An arginine on one helix of the target, GABA type A receptor associated protein like 1, meets all three binding loops (CDRs) of the starting nanobody, offering both a charged tip and a greasy stem.

Target: MKFVYKEEHPFEKCRSEGEKIWKNYPDRVPVIVEKVPKAQIGDLDKKYLVPSNLTVGQFYFRIRKRIYLRAEDALFFFVNVIPPPTSATMGQLYQERHEEDFFLYIAYSDESVYGSM

Starting nanobody: QVQLQESGGGLVQPGGSLRLSCAASGFTFSDFDMSWVRQAPGEGREWVSTIDWDGGSTYYADSVEGRFTIARDNVKNTLYLLMDSLKSDDTAVYYCARFAVIDEIGAEPYWGQGTQVTVSS

Predicted starting complex, target first:
């Protein structure tokens, strides 16, 4: 998956930032959240620190609120084109799927299948 | 100066209840999401609960969901944690914190001094 954050930031700078986060916030994980290109949904291209014991479902709910989705609006997450399980913690997801630069990358869309644009 | 002062901790038997309070000053309290974080002896910090700035949404760690209730009073600039059905595993110092369940990287959290909660038979 392509992320604007990766294209605009050198790997070594991301890795250095990730190492600083581990030292200062051991109870949190760094996450990059970006909209799938051409998705018909609010834009939110920011990097976040989230509690490692926050569930994916709780993160989903918070993102819905942050981009002002109505109850009827769809929201889907993808990690490497695969939806993450909602019952996992963000720490578990990070452990399993973070990239070599120490960030976890999550794409979001209004459509249930990545690339159905 | 941002100031957060926790109170209401103490010694309680298993199954008991406590209400923690956090008095906030030095910032516009109603503009910020607020959190409770705890630290047991010899353990790392554990996020407990967050309430959005307007009180419209609340979030709980799985370990406390159904037993703890977070609340805020934006008139009195006070954050609360009502703890019911306390267990020995809830023994920790509880910190009031100004930071959200989702914070931008680079935002500095502000912490209170903490209040001790001890659950012991």
């Amino acid at each position: 998956m392509k992320f604007v954050y990766k294209e605009e930031h050198p790997f070594e700078k991301c890795r250095s930032e990730g190492e600083k986060i581990w030292k200062n916030y051991p109870d949190r994980v760094p996450v990059i959240v970006e909209k799938v290109p051409k998705a018909q949904i609010g834009d939110l291209d920011k990097k976040y620190l989230v509690p490692s014991n926050l569930t994916v479902g709780q993160f989903y709910f918070r993102i819905r609120k942050r981009i002002y989705l109505r109850a009827e609006d769809a929201l889907f997450f993808f990690v490497n084109v695969i939806p993450p399980p909602t019952s996992a913690t963000m720490g578990q997801l990070y452990q399993e799927r973070h990239e070599e630069d120490f960030f976890l990358y999550i794409a979001y869309s209004d459509e249930s299948v990545y690339g159905s644009m | 100066q941002v100031q957060l002062q926790e109170s209401g901790g103490g010694l309680v038997q298993p199954g008991g209840s406590l209400r923690l309070s956090c008095a906030a000053s030095g910032f516009t309290f109603s503009d910020f999401d607020m959190s409770w974080v705890r630290q047991a002896p010899g353990e790392g910090r554990e996020w407990v609960s967050t309430i959005d700035w307007d009180g419209g949404s609340t979030y709980y760690a799985d370990s406390v969901e159904g037993r703890f209730t977070i609340a805020r009073d934006n008139v009195k600039n006070t954050l609360y944690l009502l703890m019911d059905s306390l267990k020995s595993d809830d023994t920790a110092v509880y910190y009031c914190a100004r930071f959200a369940v989702i914070d931008e990287i680079g935002a500095e959290p502000y912490w209170g001094q903490g209040t001790q909660v001890t659950v012991s038979s």

All structures and binding effects here are computed estimates that await experimental confirmation. Numbering runs sequentially along each chain, without an antibody scheme. Every substitution is in the binder, and each step is compared with the reference, the best design so far.

## Step 1: Positions 101 and 109

Val101 rests against target Pro51, Leu54 and Arg62, and Pro109 against target Tyr25. Could tyrosine in place of Val101 and leucine in place of Pro109 weaken the interaction?

Yes, the predicted loss is large. No reliable pose emerges, but tyrosine may be too bulky here.

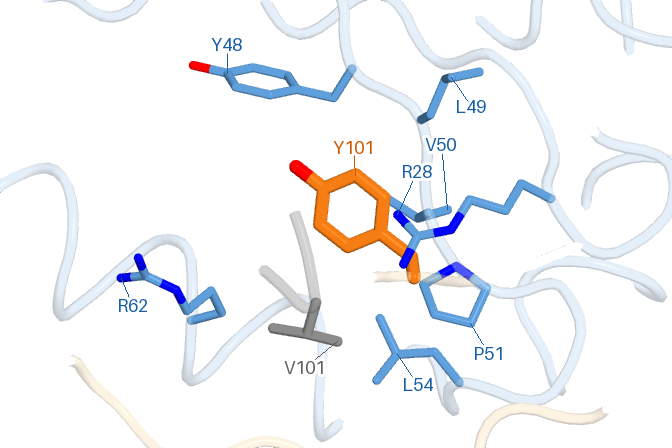
Tyrosine (orange) in place of Val101 (gray), laid onto the reference pose near target Pro51, Leu54 and Arg62 (blue). Only one of the repeated predictions is pictured each time, with dashes for its possible hydrogen bonds; the text follows the consensus of the predictions, so the two can differ.

## Step 2: Positions 99 and 104

Phe99 touches target Arg28, while Glu104 forms salt bridges with target Lys46 and Arg66. Where does histidine in place of Phe99 plus proline in place of Glu104 belong: stronger, weaker or unchanged?

Weaker, by prediction. The pose is uncertain, though proline cannot supply those salt bridges.

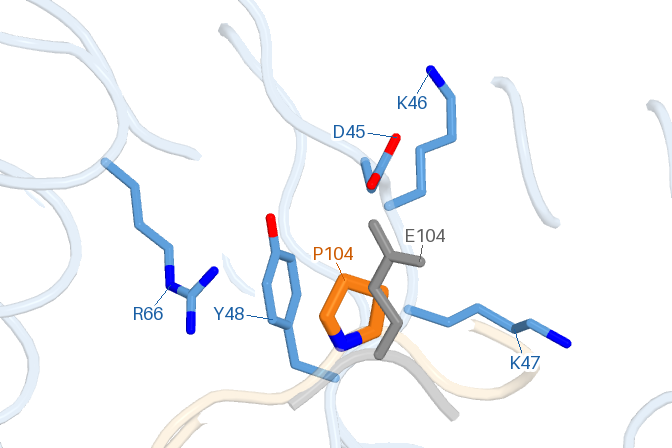
Proline in place of Glu104, near target Lys46, Tyr48 and Arg66.

## Step 3: Positions 100 and 104

Ala100's backbone hydrogen-bonds to target Arg28. Does glutamine in place of Ala100, with aspartate in place of the salt-bridging Glu104, help or harm?

It harms predicted binding and leaves the pose unsettled. Aspartate keeps the charge but may lack the reach.

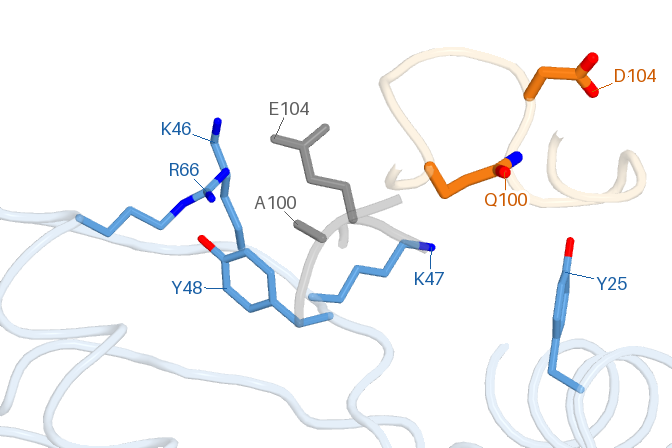
Gln100 and Asp104 laid onto the reference pose, with target Tyr25, Lys46 and Arg66.

## Step 4: Positions 56 and 109

Gly56 grazes target Lys65, and Pro109 leans on target Tyr25. With isoleucine in place of Gly56 and histidine in place of Pro109, is binding stronger or weaker?

Weaker, as modelled. There are no dependable contacts to explain why.

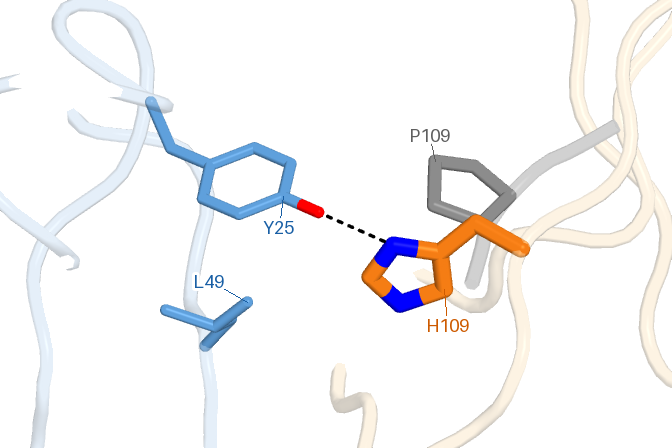
Histidine in place of Pro109, near target Tyr25 and Leu49.

## Step 5: Positions 59 and 99

Tyr59 lies against target Phe61 and Arg62, and Phe99 against target Arg28. Is phenylalanine in place of Tyr59, with leucine in place of Phe99, a gain or a loss?

Seemingly a loss in computed binding. Both changes are chemically modest, and without a trustworthy pose the cause stays open.

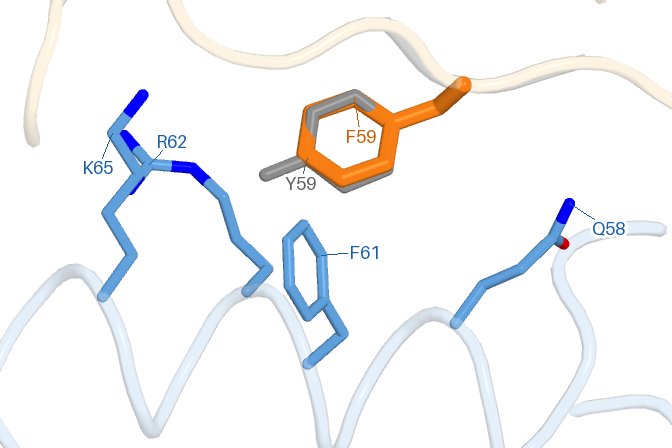
Phenylalanine in place of Tyr59, laid onto the reference pose near target Phe61 and Arg62.

## Step 6: Positions 101 and 102

Val101 meets target Pro51, Leu54 and Arg62, while Ile102 nestles among target Tyr48, Val50, Phe59, Arg62 and Ile63. Could leucine in place of each weaken the interaction?

Unlikely; binding is predicted to strengthen, and this becomes the reference. Leu101 keeps the same partners, and Leu102 trades target Val50 for Arg66. Binder Phe99 gains target Pro51, although binder Asp52 loses its salt bridge to target Arg62 and Ala100 its hydrogen bond. Leucine branches farther from the backbone, which may fit better at either position or both.

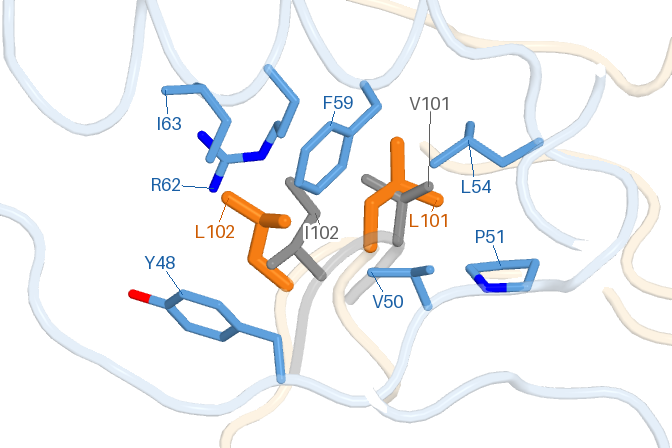
The new Leu101 and Leu102 among target Tyr48, Pro51, Leu54, Phe59 and Arg62.

## Step 7: Positions 99 and 108

Phe99 now touches target Arg28 and Pro51, while Glu108 has no steady partner. Is the binder stronger, weaker or unchanged with methionine in place of Phe99 and isoleucine in place of Glu108?

Much weaker, by prediction. The pose is too uncertain to reveal a cause.

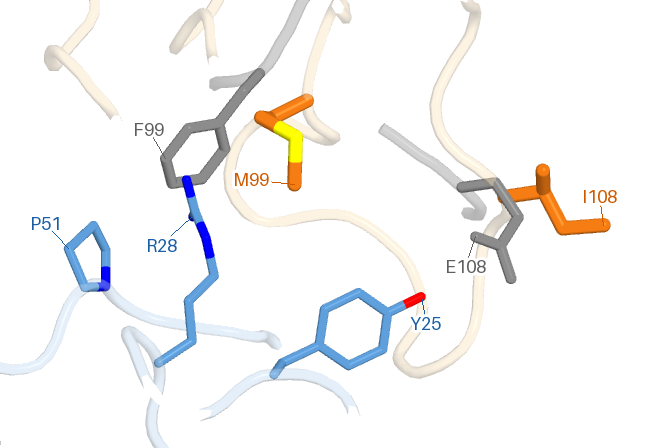
The new Met99 and Ile108, with target Tyr25, Arg28 and Pro51.

## Step 8: Positions 99 and 105

Ile105 tucks against target Ile21, Leu49, Phe103 and their neighbours, and pairs backbones with target Lys47. Does proline in place of Ile105 help or harm, alongside methionine in place of Phe99 by target Arg28?

It badly harms predicted binding, with no clear pose. Proline lacks an amide hydrogen and may disrupt the pairing, though methionine could also contribute.

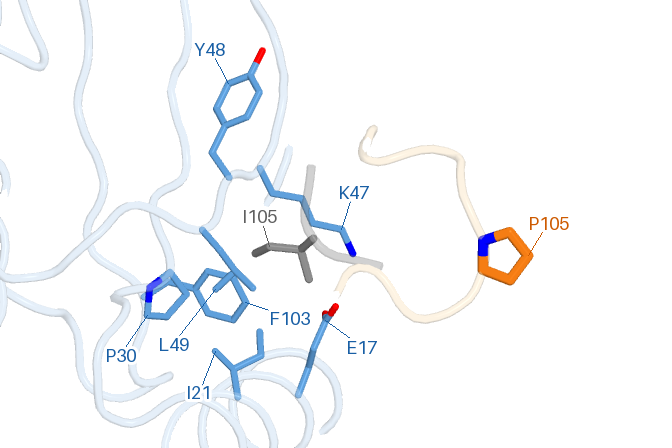
Proline in place of Ile105, laid onto the reference pose near target Ile21, Lys47 and Leu49.

## Step 9: Positions 56 and 59

Gly56 brushes target Lys65, and Tyr59 contacts target Phe61 and Arg62. Is binding stronger or weaker with alanine in place of Gly56 and arginine in place of Tyr59?

Far weaker, as computed. The pose is unresolved, but the positive target residues nearby plausibly repel arginine.

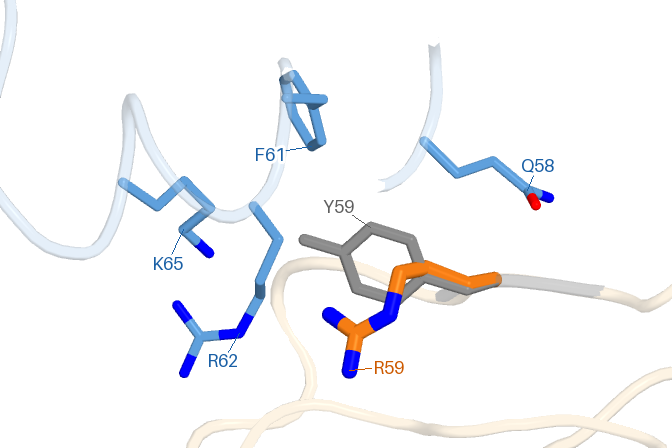
Arginine in place of Tyr59, laid onto the reference pose near target Phe61, Arg62 and Lys65.

## Step 10: Positions 33 and 101

Asp33 forms a salt bridge with target Arg62, which Leu101 also touches. Is arginine in place of Asp33, with tryptophan in place of Leu101, a gain or a loss?

A large predicted loss, without a reliable pose. Charge repulsion, crowding or both could be responsible.

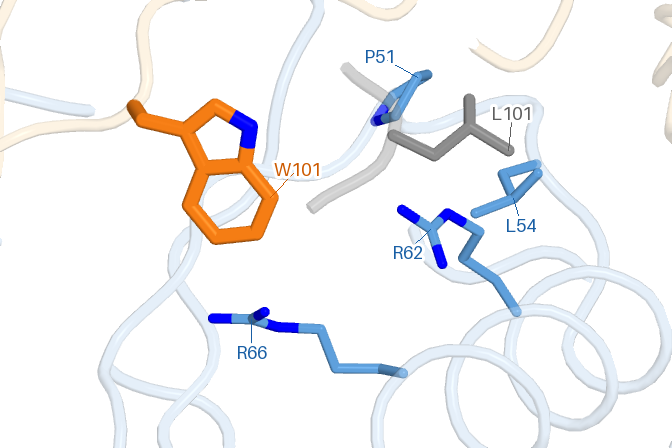
Tryptophan in place of Leu101, laid onto the reference pose near target Pro51, Leu54 and Arg62.

## Step 11: Position 103

Asp103 forms a salt bridge with target Arg28 and pairs backbones with target Leu49. Could leucine in place of Asp103 weaken the interaction?

Unlikely; modelled binding improves, and the substitution joins the reference. Leu103 gives up the salt bridge but keeps the backbone bond and packs against target Leu49. The backbones of binder Ala100 and Leu101 gain hydrogen bonds to target Arg28, while binder Phe99 swaps target Pro51 for Tyr25. Stripping water from aspartate may cost more than its salt bridge repays.

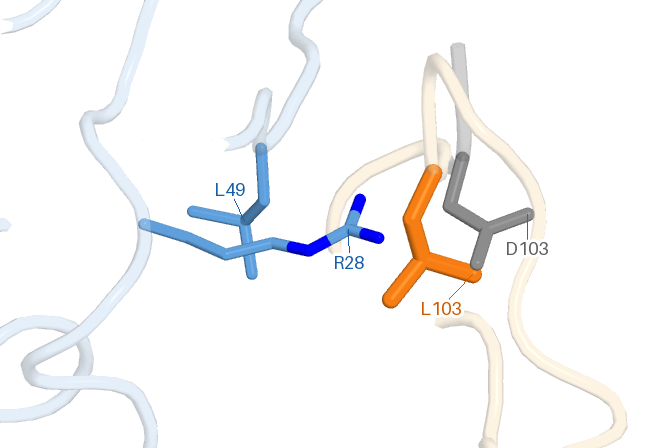
Leucine in place of Asp103, beside target Arg28 and Leu49.

## Step 12: Positions 100 and 104

Ala100 bonds to target Arg28, and Glu104 lies along target Lys46 and Tyr48. Which bin fits aspartate in place of Ala100 plus serine in place of Glu104: stronger, weaker or unchanged?

Weaker, by a wide predicted margin. Asp100 keeps the backbone bond and adds salt bridges to target Arg62 and Arg66, but Ser104 only skims the surface, and binder Leu102 exchanges target Val50 for Arg66. The new charge pairs apparently cannot offset the lost packing.

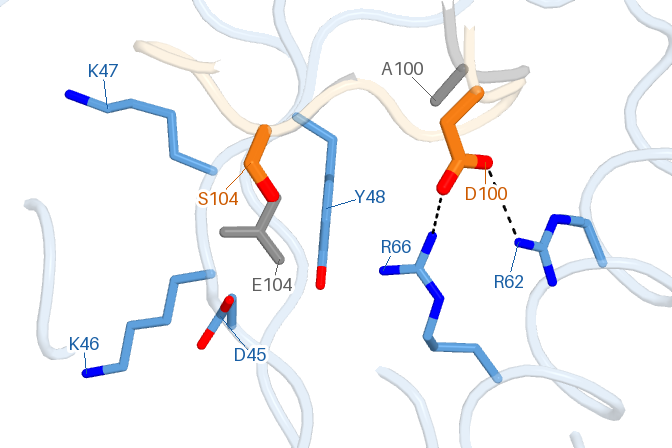
The new Asp100 and Ser104, with target Lys46, Tyr48, Arg62 and Arg66.

## Step 13: Positions 55 and 99

Gly55 has no lasting contact, while Phe99 touches target Tyr25 and Arg28. Does serine in place of Gly55, with isoleucine in place of Phe99, help or harm?

It helps predicted binding, and both carry forward. Ser55 grazes target Lys65, and Ile99 retains target Arg28. Binder Leu103 picks up target Tyr25, while binder Asp52 settles against target Arg62 and loses its salt bridge to target Lys65. Repacking may explain the gain, but neither substitution can claim it alone.

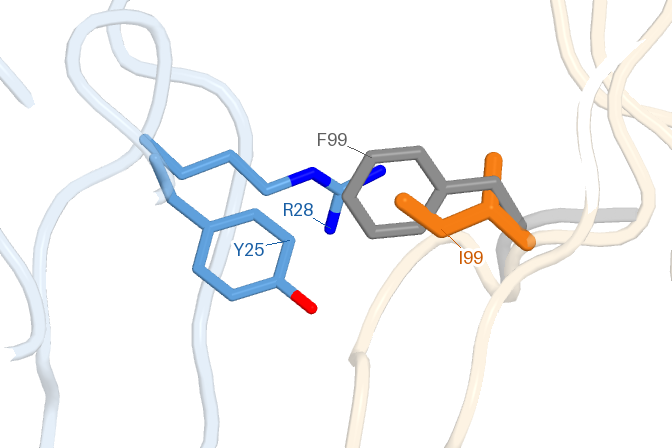
Isoleucine in place of Phe99, near target Tyr25 and Arg28.

## Step 14: Positions 100 and 101

Ala100 and Leu101 both hold target Arg28 through their backbones. Is binding stronger or weaker with proline in place of Ala100 and valine in place of Leu101?

Much weaker, as modelled. Local contacts survive, but the pose shifts: binder Trp47 loses target Pro51 and its hydrogen bond to target Asn53. Binder Asp33 pairs with target Arg28 but also nears the like-charged target Asp27. A stiffer loop may be tilting the whole nanobody.

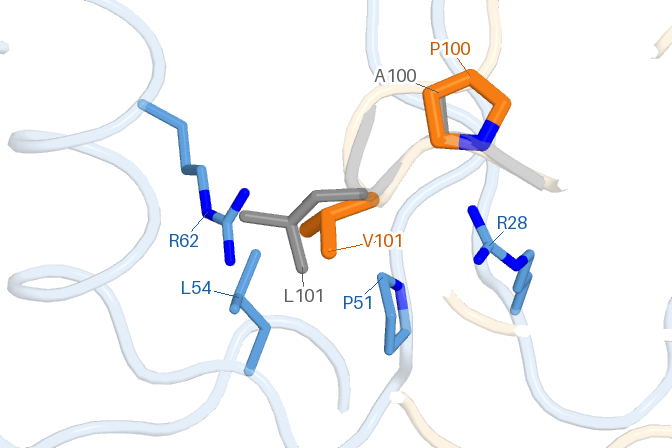
The new Pro100 and Val101, with target Arg28, Pro51, Leu54 and Arg62.

## Step 15: Position 105

Ile105 now touches target Ile21, Lys47 and Leu49. Is tyrosine in place of Ile105 a gain or a loss?

Seemingly a wash in the prediction, so the reference stays. Tyr105 keeps the backbone bond and adds target Tyr48 and Phe103, suggesting room for a ring but little reward.

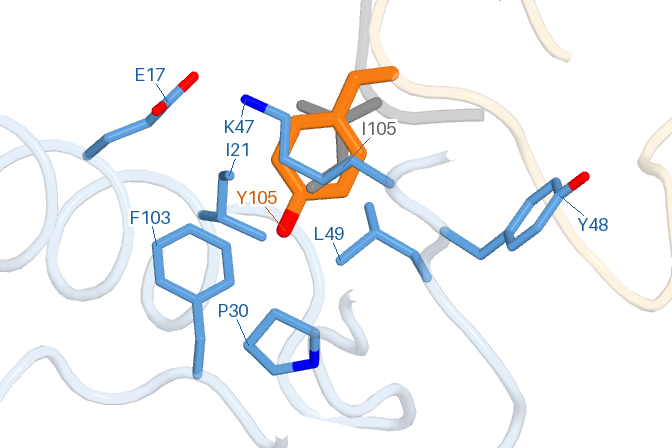
Tyrosine in place of Ile105, among target Ile21, Tyr48, Leu49 and Phe103.

## Step 16: Position 103

Leu103 rests on target Tyr25 and Leu49. Could glutamine in place of Leu103 weaken the interaction?

Unlikely; computed binding stays similar, and leucine remains. Gln103 loses target Tyr25 but still packs and pairs backbones with target Leu49. Leucine's earlier advantage may therefore owe more to removing a charge than to adding grease.

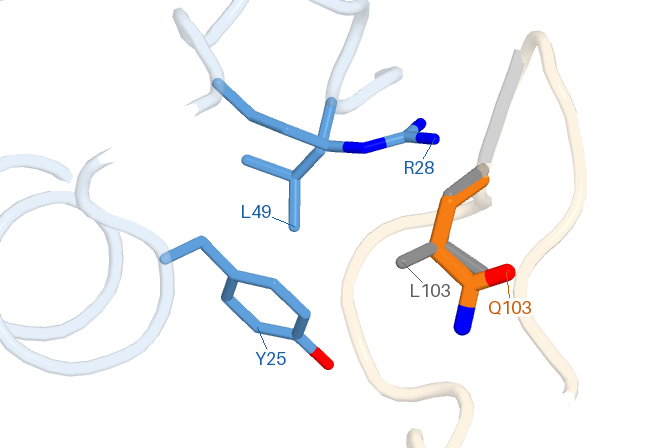
Glutamine in place of Leu103, near target Tyr25, Arg28 and Leu49.

## Step 17: Positions 101 and 102

Leu101 covers target Pro51 and Leu54, and Leu102 sits in the target pocket around Phe59 and Ile63. Does glycine in place of Leu101, with isoleucine in place of Leu102, leave binding stronger, weaker or unchanged?

Far weaker, by prediction, with no settled pose. Since the starting design accommodates Ile102, the missing side chain at 101 is the likelier cause.

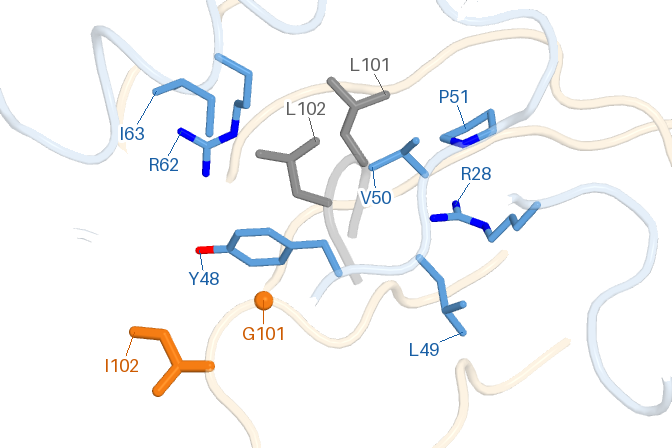
Gly101 and Ile102 laid onto the reference pose, near target Tyr48, Pro51, Arg62 and Ile63.

## Step 18: Positions 57 and 105

Ser57 hydrogen-bonds to target Lys65, and Ile105 contacts target Ile21, Lys47 and Leu49. Does tryptophan in place of Ser57, with methionine in place of Ile105, help or harm?

Neither, really, as modelled, and the reference stands. Trp57 trades the hydrogen bond for packing against target Phe61, while Met105 adds target Pro30 and Phe103. The contacts don't explain why the extra packing brings no gain.

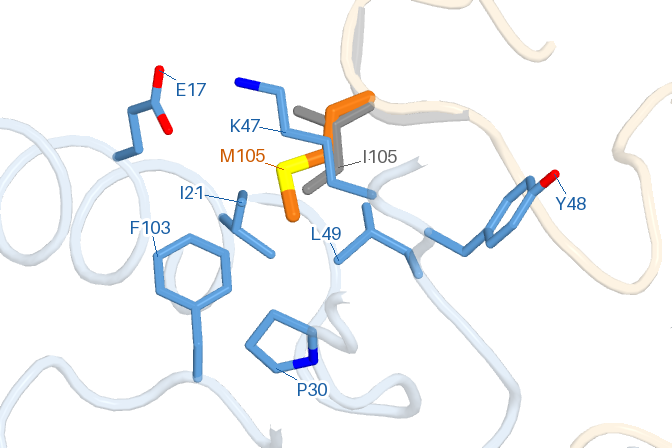
Methionine in place of Ile105, among target Ile21, Pro30, Leu49 and Phe103.

## What the target wants

The best design comes from step 13 and carries Ser55, Ile99, Leu101, Leu102 and Leu103. Its predicted binding is far better than the start's, with moderate confidence in the interface.

Final nanobody: QVQLQESGGGLVQPGGSLRLSCAASGFTFSDFDMSWVRQAPGEGREWVSTIDWDSGSTYYADSVEGRFTIARDNVKNTLYLLMDSLKSDDTAVYYCARIALLLEIGAEPYWGQGTQVTVSS

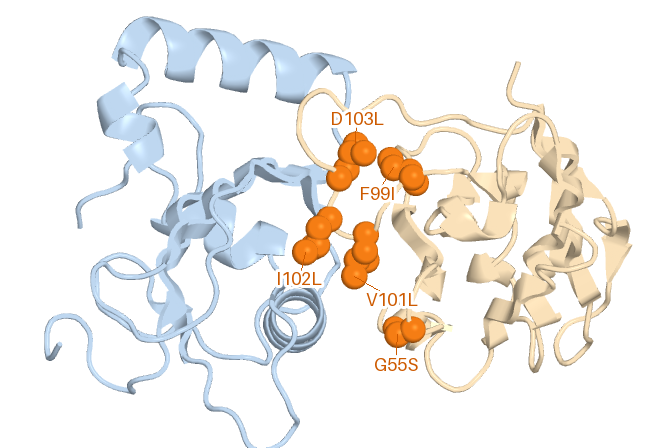
The final complex, with the target pale blue, the binder pale orange and the substituted side chains as orange spheres.

The predictions favor a CDR3 whose positions 103 and 105 pair backbones with target Leu49 and Lys47. Leucines suit 101 and 102, against the hydrophobic surface beside target Arg62. Position 103 does better uncharged, and 105 accepts isoleucine, tyrosine and apparently methionine. Glu104 seems worth keeping for its reach to target Tyr48 and Arg66, and Ile99 is favored together with Ser55. Binder Arg45, Trp47, Asp52 and Tyr59 supply supporting contacts.

The warnings are less certain, because every predicted loss involves paired substitutions. They point away from large rings or glycine at 101, proline at 100, 104 or 105, shorter side chains at 104, replacing Pro109, and new positive charges facing target Arg62.